The binder covered a largely helical face of FliS, the flagellar secretion chaperone from Xanthomonadaceae, where a strip of aliphatic and small side chains ran between threonines and charged residues. All binding effects described here came from predicted structures, and neither the structures nor the effects were measured.

Target sequence: MYPSRGNADAYKSAAIHSGVELPPQRKLALLLSGAIDRIRLAETQIQNGQISEKLTTINTVLTILEALRASLDHDGGGEIADRLSSIYTTAEARLVSANAQNDLEGLRAVVRLLTPIEQAFRQLATPSASEPPTEPPSTPTSRHA

Starting minibinder, 63 residues: SSARRRRRRRFRRAIRRIRRRVMMLESQVAQGGPSPETEDEIELLEGALDFLMDLMEEIDRED

Structure prediction before any mutation:
């Protein structure tokens, strides 16, 4: 049985296979998937008493979420960018609290908050057998004022 | 434009924070040896860096 390398490997493998730069939606989906996987790892680390490892894991997730929030085009992205910013801000605040308190349910709540966002970006990034999705979430670069 | 300049500043701050996090994890590897979890985190952070760098290059090309 192989150890899983997680979404970091999937990110690099997808870029190599395409030979072309990944679309922003695929990059976003892979980053969110990796962040969610890290939150789930942090739950296990708490349950196993690995608190120092959990701190490292959650700090990586916070760094990823801050990057995603920074990437949003608030001036040109309209209501969708504002909504994503609110969701990322909420997730970050809940992670900080759950991290300080080793709060398993708080981590699970963040997974529930982020999962629909990851799924929406994954849908947008997946080549359609017939048609692309009709209403994508806001991308960080797609809107100008 | 001022909107483009504000976005570029946000990107630069996030990039510095990602690079700092990567350096801290690499220091842990240098002292305690590699682990699959730490290597996965570094690769994920490098993906985030790639994402922001691409966006910043796109903004710069619109000049």
């Amino acid at each position: 049985m192989y150890p899983s390398r997680g979404n970091a490997d999937a990110y690099k493998s997808a870029a190599i296979h395409s030979g072309v730069e990944l679309p922003p939606q695929r990059k976003l989906a892979l980053l969110l998937s990796g962040a969610i996987d890290r939150i789930r790892l942090a739950e296990t680390q708490i349950q196993n008493g690995q608190i120092s490892e959990k701190l490292t894991t959650i700090n990586t997730v916070l760094t990823i979420l801050e990057a995603l929030r920074a990437s949003l085009d608030h001036d040109g992205g309209g209501e969708i960018a504002d909504r994503l910013s609110s969701i990322y801000t909420t997730a970050e605040a809940r992670l900080v609290s759950a991290n300080a308190q080793n709060d398993l349910e708080g981590l699970r709540a963040v997974v529930r908050l982020l999962t629909p966002i990851e799924q929406a970006f994954r849908q947008l990034a997946t080549p359609s057998a017939s048609e692309p999705p009709t209403e994508p979430p806001s991308t960080p670069t797609s809107r100008h004022a | 434009s001022s909107a483009r300049r504000r976005r570029r500043r946000r990107f630069r701050r996030a990039i510095r924070r990602i690079r700092r996090r990567v350096m801290m994890l690499e220091s842990q590897v240098a002292q305690g040896g590699p682990s699959p979890e730490t290597e996965d985190e570094i690769e994920l952070l490098e993906g985030a860096l790639d994402f922001l760098m691409d966006l910043m290059e796109e903004i710069d090309r619109e000049d």

The binder's arginine-rich first helix reached target E66, D73 and D75. Its second helix laid leucines and a phenylalanine along target L31, I64 and A67, with acidic residues near target K27 and R38. Each mutant was made from, and compared with, the best design up to that point, called the reference.

The swap E58->F replaced a second-helix glutamate that had no consistent target contact. Computed binding went down sharply, and no reliable bound arrangement emerged. The contacts did not explain the loss.

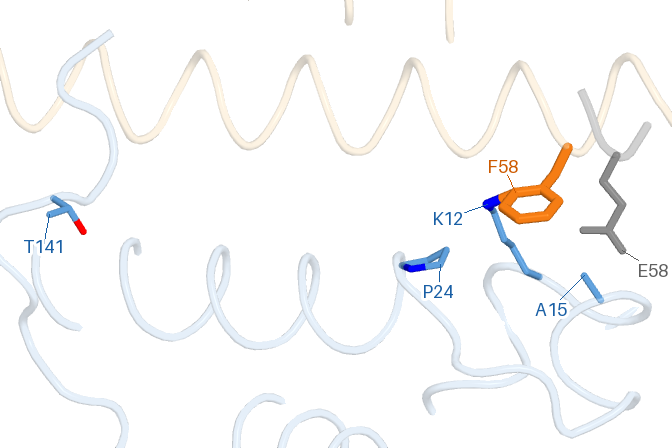
E58->F with target K12, A15, P24 and T141, showing the old side chain in gray, the new in orange and target residues in blue. The close-ups each come from a single predicted structure, whose polar contacts are dashed; the text follows the consensus of the predictions, so the two can differ.

R7->V/R17->K/R21->H altered the first helix, where R7 had paired with target D73, R17 had paired with target E66, and R21 had hydrogen-bonded to target T56 and T60. This mutant scored far below the reference and could not be placed with confidence. Removing long, polar arginines probably cost anchoring, although no single swap could be blamed.

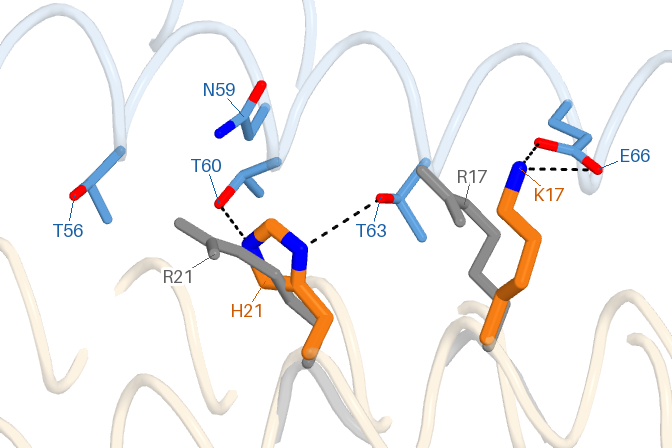
R21->H and R17->K with target T56, N59, T60 and E66.

L44->D put a carboxylate in place of a second-helix leucine that rested against target L31, G34 and I64. The predicted effect was strongly negative, leaving no well-defined complex. Burying a charge against this nonpolar patch was probably too costly.

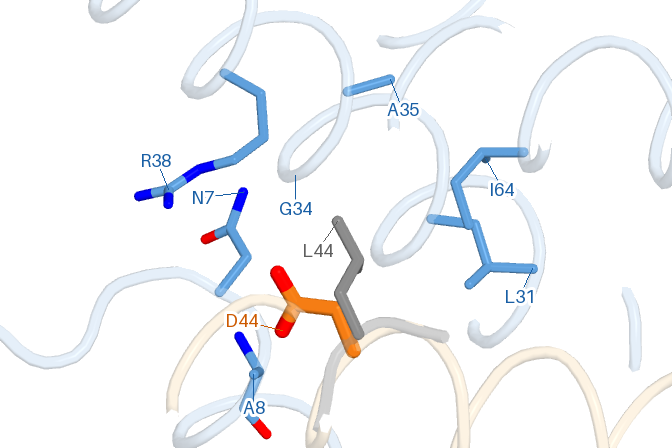
L44->D, overlaid on the earlier design's pose, with target L31, G34 and I64.

E41->D shortened a second-helix acid that lay against target R38 and hydrogen-bonded to target T57 and T60. Computed binding went up, and the mutant became the reference. D41 kept the bond to target T60 and formed a salt bridge with target R38, while binder R21 lost its bond to that threonine. The shorter chain apparently positioned the charge better for the arginine.

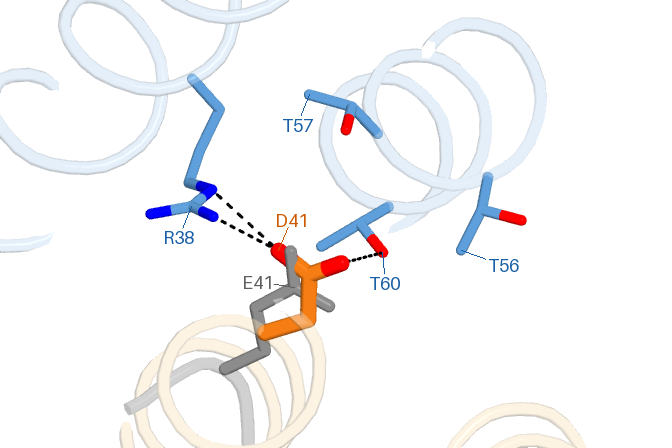
E41->D with target R38, T57 and T60.

A48->L enlarged a second-helix alanine that touched target L31. By the model, the mutant was less likely to bind. The leucine additionally reached target I64 and A67, but binder L45 lost target I64, and binder F51 and L52 lost target S71. The extra bulk seemed to displace its neighbors.

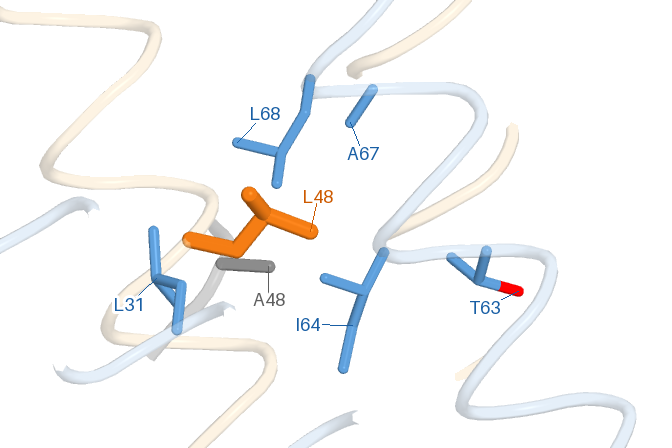
A48->L with target L31, I64 and A67.

In D41->Q/L45->V/E58->Y, all on the second helix, the aspartate had engaged target R38 and T60, the leucine had covered target T60, T63 and I64, and the glutamate had sat near the like-charged target E21. Computed binding went far down, with no dependable placement. Loss of the salt bridge or reduced nonpolar contact could have contributed.

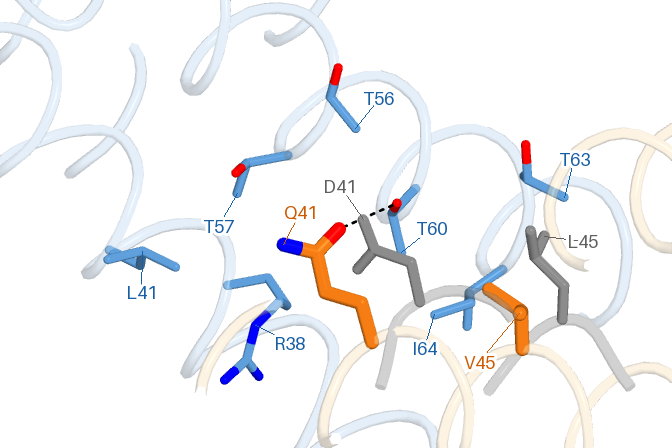
D41->Q and L45->V with target R38, T60, T63 and I64.

L25->F/L45->F/R61->Y introduced aromatic rings into both helices. L25 had grazed target T56 and T60, R61 had grazed target E21, and L45 had been seated on target T60, T63 and I64. The mutant scored far below the reference, and its position on FliS was uncertain. Crowding at binder position 45 was plausible but was not tested alone.

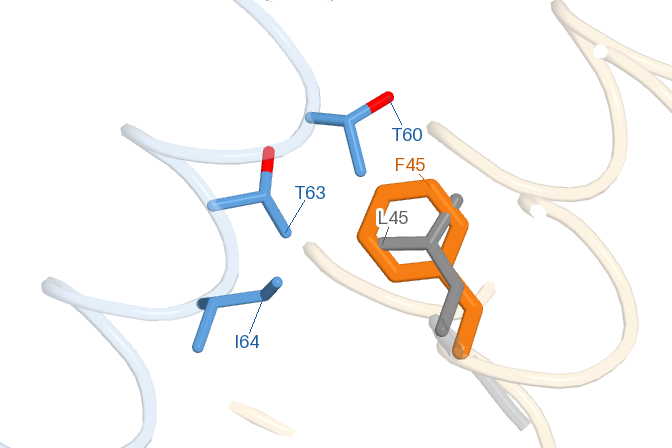
L45->F with target T60, T63 and I64.

E37->V/E39->L/E62->M made second-helix glutamates nonpolar. E37 had brushed target L41, and the others had no lasting contact. The predicted effect was negative. Of the new residues, only M62 found a steady partner, target A14. Removing negative charge from so arginine-rich a binder may have hurt, but the contacts offered no clear cause.

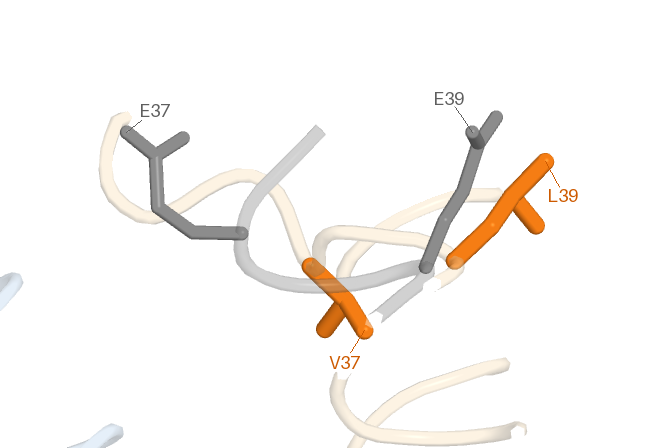
E37->V and E39->L, with the old binder overlaid on the new pose and no target residue near enough to draw.

E37->D retained the charge but shortened the side chain that skimmed target L41. This mutant scored above the reference and replaced it. The backbone of D37 now hydrogen-bonded to target R38, suggesting that a shorter residue let this end of the second helix settle against the arginine.

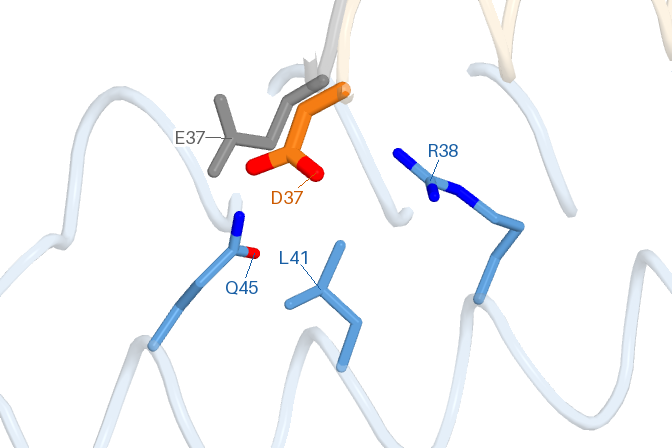
E37->D with target R38, L41 and Q45.

R7->K/F11->L/D37->N changed that same aspartate, along with first-helix residues that had paired with target D73 (R7) and leaned on target A70 and S71 (F11). The predicted effect was positive, and all three swaps were carried forward. N37 kept the backbone bond to target R38 and added contact with target L41. K7 lost the salt bridge, and L11 retained only target A70. Closer contact at binder position 37 may have helped, but the swaps were not separated.

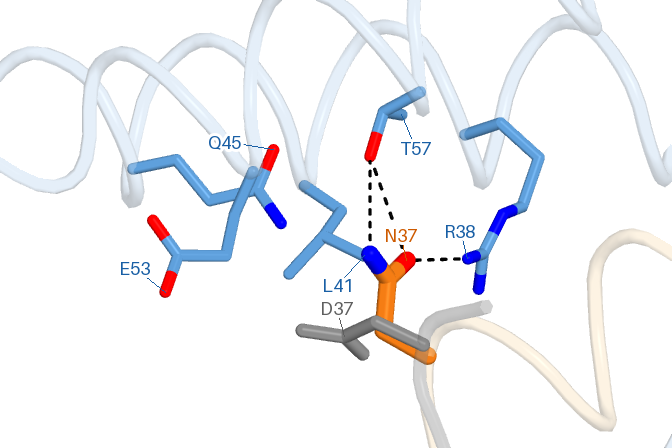
D37->N with target R38, L41 and Q45.

R21->H, now on its own, replaced the first-helix arginine that lay along target N59 and bonded to the backbone of target T56. Computed binding went down. The histidine still met target N59 but bonded to target T60 instead. Binder N37 lost its backbone bond to target R38, and binder D40 and D50 lost their salt bridges to target R38 and K27, respectively. The new local bonds probably did not repay these losses.

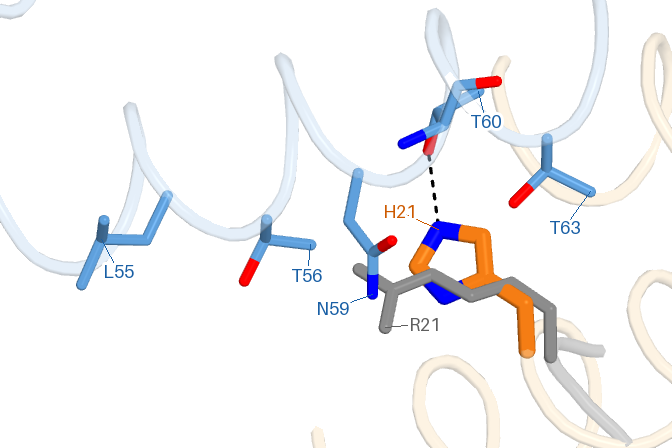
R21->H with target T56, N59 and T60.

R17->W/A48->D/L55->I changed the arginine paired with target E66, the alanine against target L31 and a second-helix leucine touching target S71. The model rated this mutant much less likely to bind and gave no trustworthy complex. A carboxylate facing target L31 and the missing ion pair were both plausible causes.

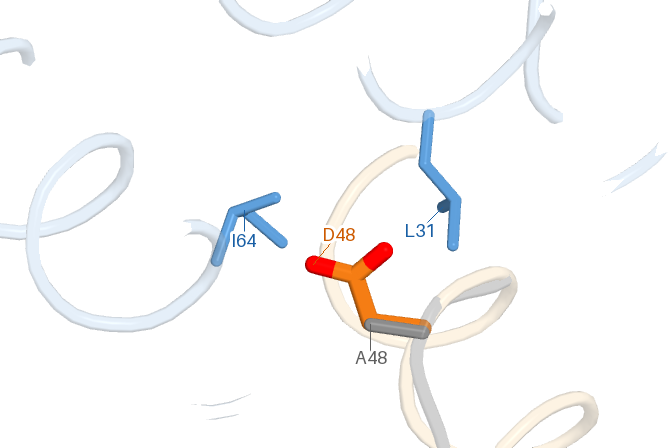
A48->D, overlaid on the earlier design's pose, with target L31 and I64.

L44->I moved the branch point of the side chain lodged against target L31, G34 and I64. The mutant scored below the reference. Isoleucine kept those partners and added target R38, but binder N37 lost its bond to that arginine, and binder D40 traded its salt bridge there for a backbone hydrogen bond. Binder R17 also lost its salt bridge to target E66. Shape, as well as nonpolar character, therefore seemed to matter at this site.

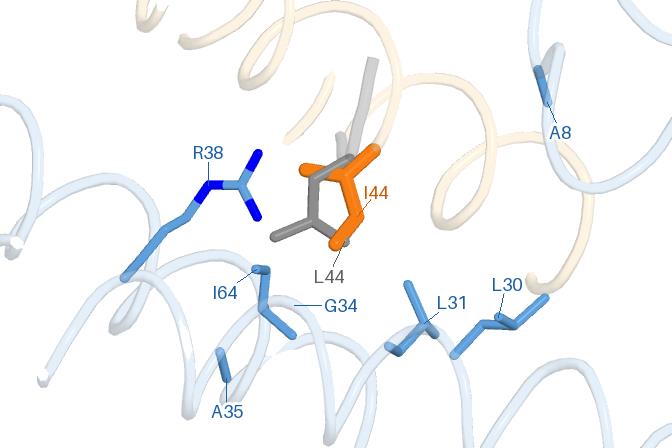
L44->I with target L31, G34, R38 and I64.

R10->I replaced a first-helix arginine that by then only brushed target A70, L72 and H74. Computed binding went down steeply. The isoleucine settled on target A70, while binder N37 and D40 shifted around target R38 as they had with L44->I. The slight original contacts did not account for so large a drop.

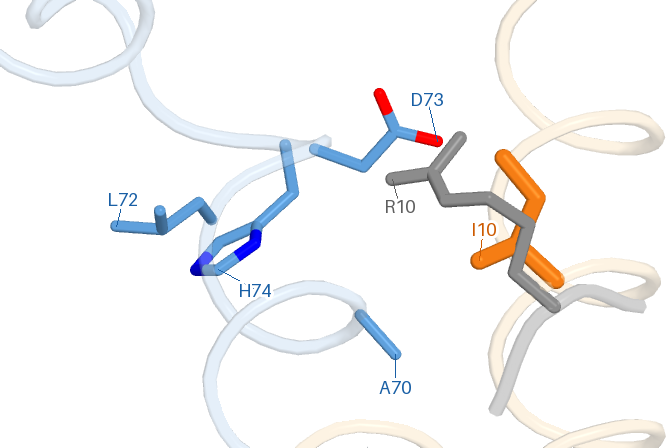
R10->I with target A70, L72, D73 and H74.

Q28->R lengthened a first-helix residue in marginal contact with target T56. The predicted effect was about neutral, and the reference was retained. The arginine hydrogen-bonded to target T56, but such a bond at the rim probably gained little over one to water.

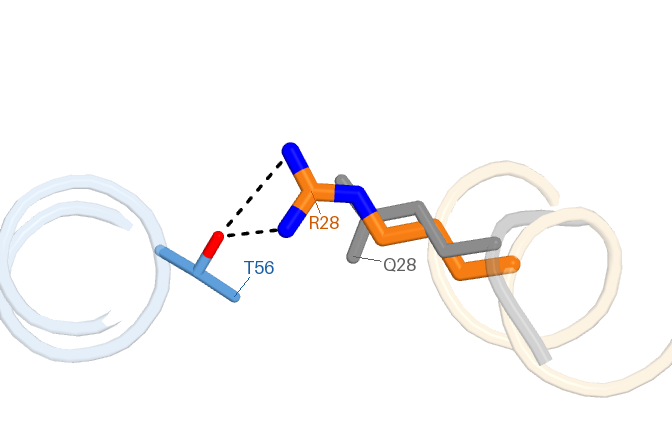
Q28->R with target T56.

F51->L removed the second-helix ring that spanned target K27, L28, L31 and S71. The mutant was far less likely to bind, by the model. Leucine reached only target K27, so lost nonpolar coverage was the likely cause. The shift of binder N37 and D40 around target R38 also recurred, although it had accompanied several unrelated swaps.

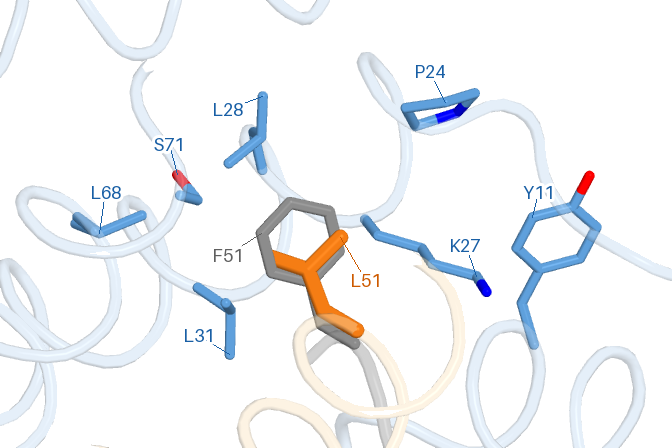
F51->L with target K27, L28, L31 and S71.

The best design carried R7->K/F11->L/E37->N/E41->D. It scored far above the starting binder and had a confidently predicted interface.

Final sequence: SSARRRKRRRLRRAIRRIRRRVMMLESQVAQGGPSPNTEDDIELLEGALDFLMDLMEEIDRED

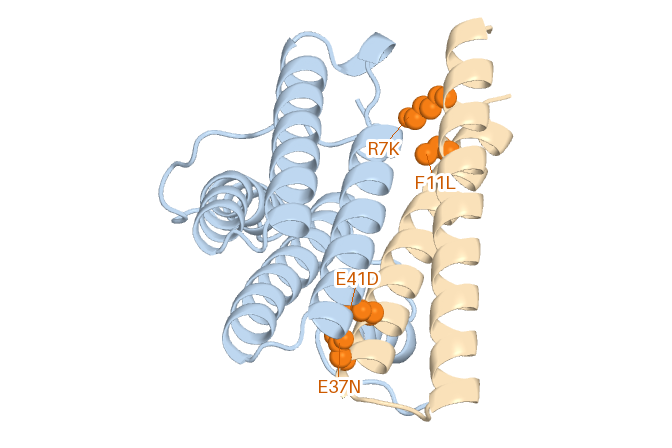
The final complex, with the target in pale blue, the binder in pale orange and side chains that differ from the start as orange spheres.

Overall, the predictions favored a closely fitted nonpolar face on the binder's second helix, covering target L28, L31, I64 and A67. That meant leucine at binder position 44, a small alanine at 48 and an aromatic ring at 51, with L45, L52 and L55 completing the surface. Near target R38, they favored short polar binder residues: aspartate at 41, alongside D40, and aspartate or asparagine at 37. Around the edge, binder R21 reached the backbone of target T56, binder R17 paired with target E66, and binder D50 and D54 paired with target K27, whereas the salt bridge from binder position 7 appeared dispensable.

The predictions disfavored charge or altered branching at binder position 44, added bulk at 48, leucine at 51 and histidine at 21. They also disfavored the nonpolar replacements tried at binder R10 and E58, so sparse contact with the target did not make a position safe to change.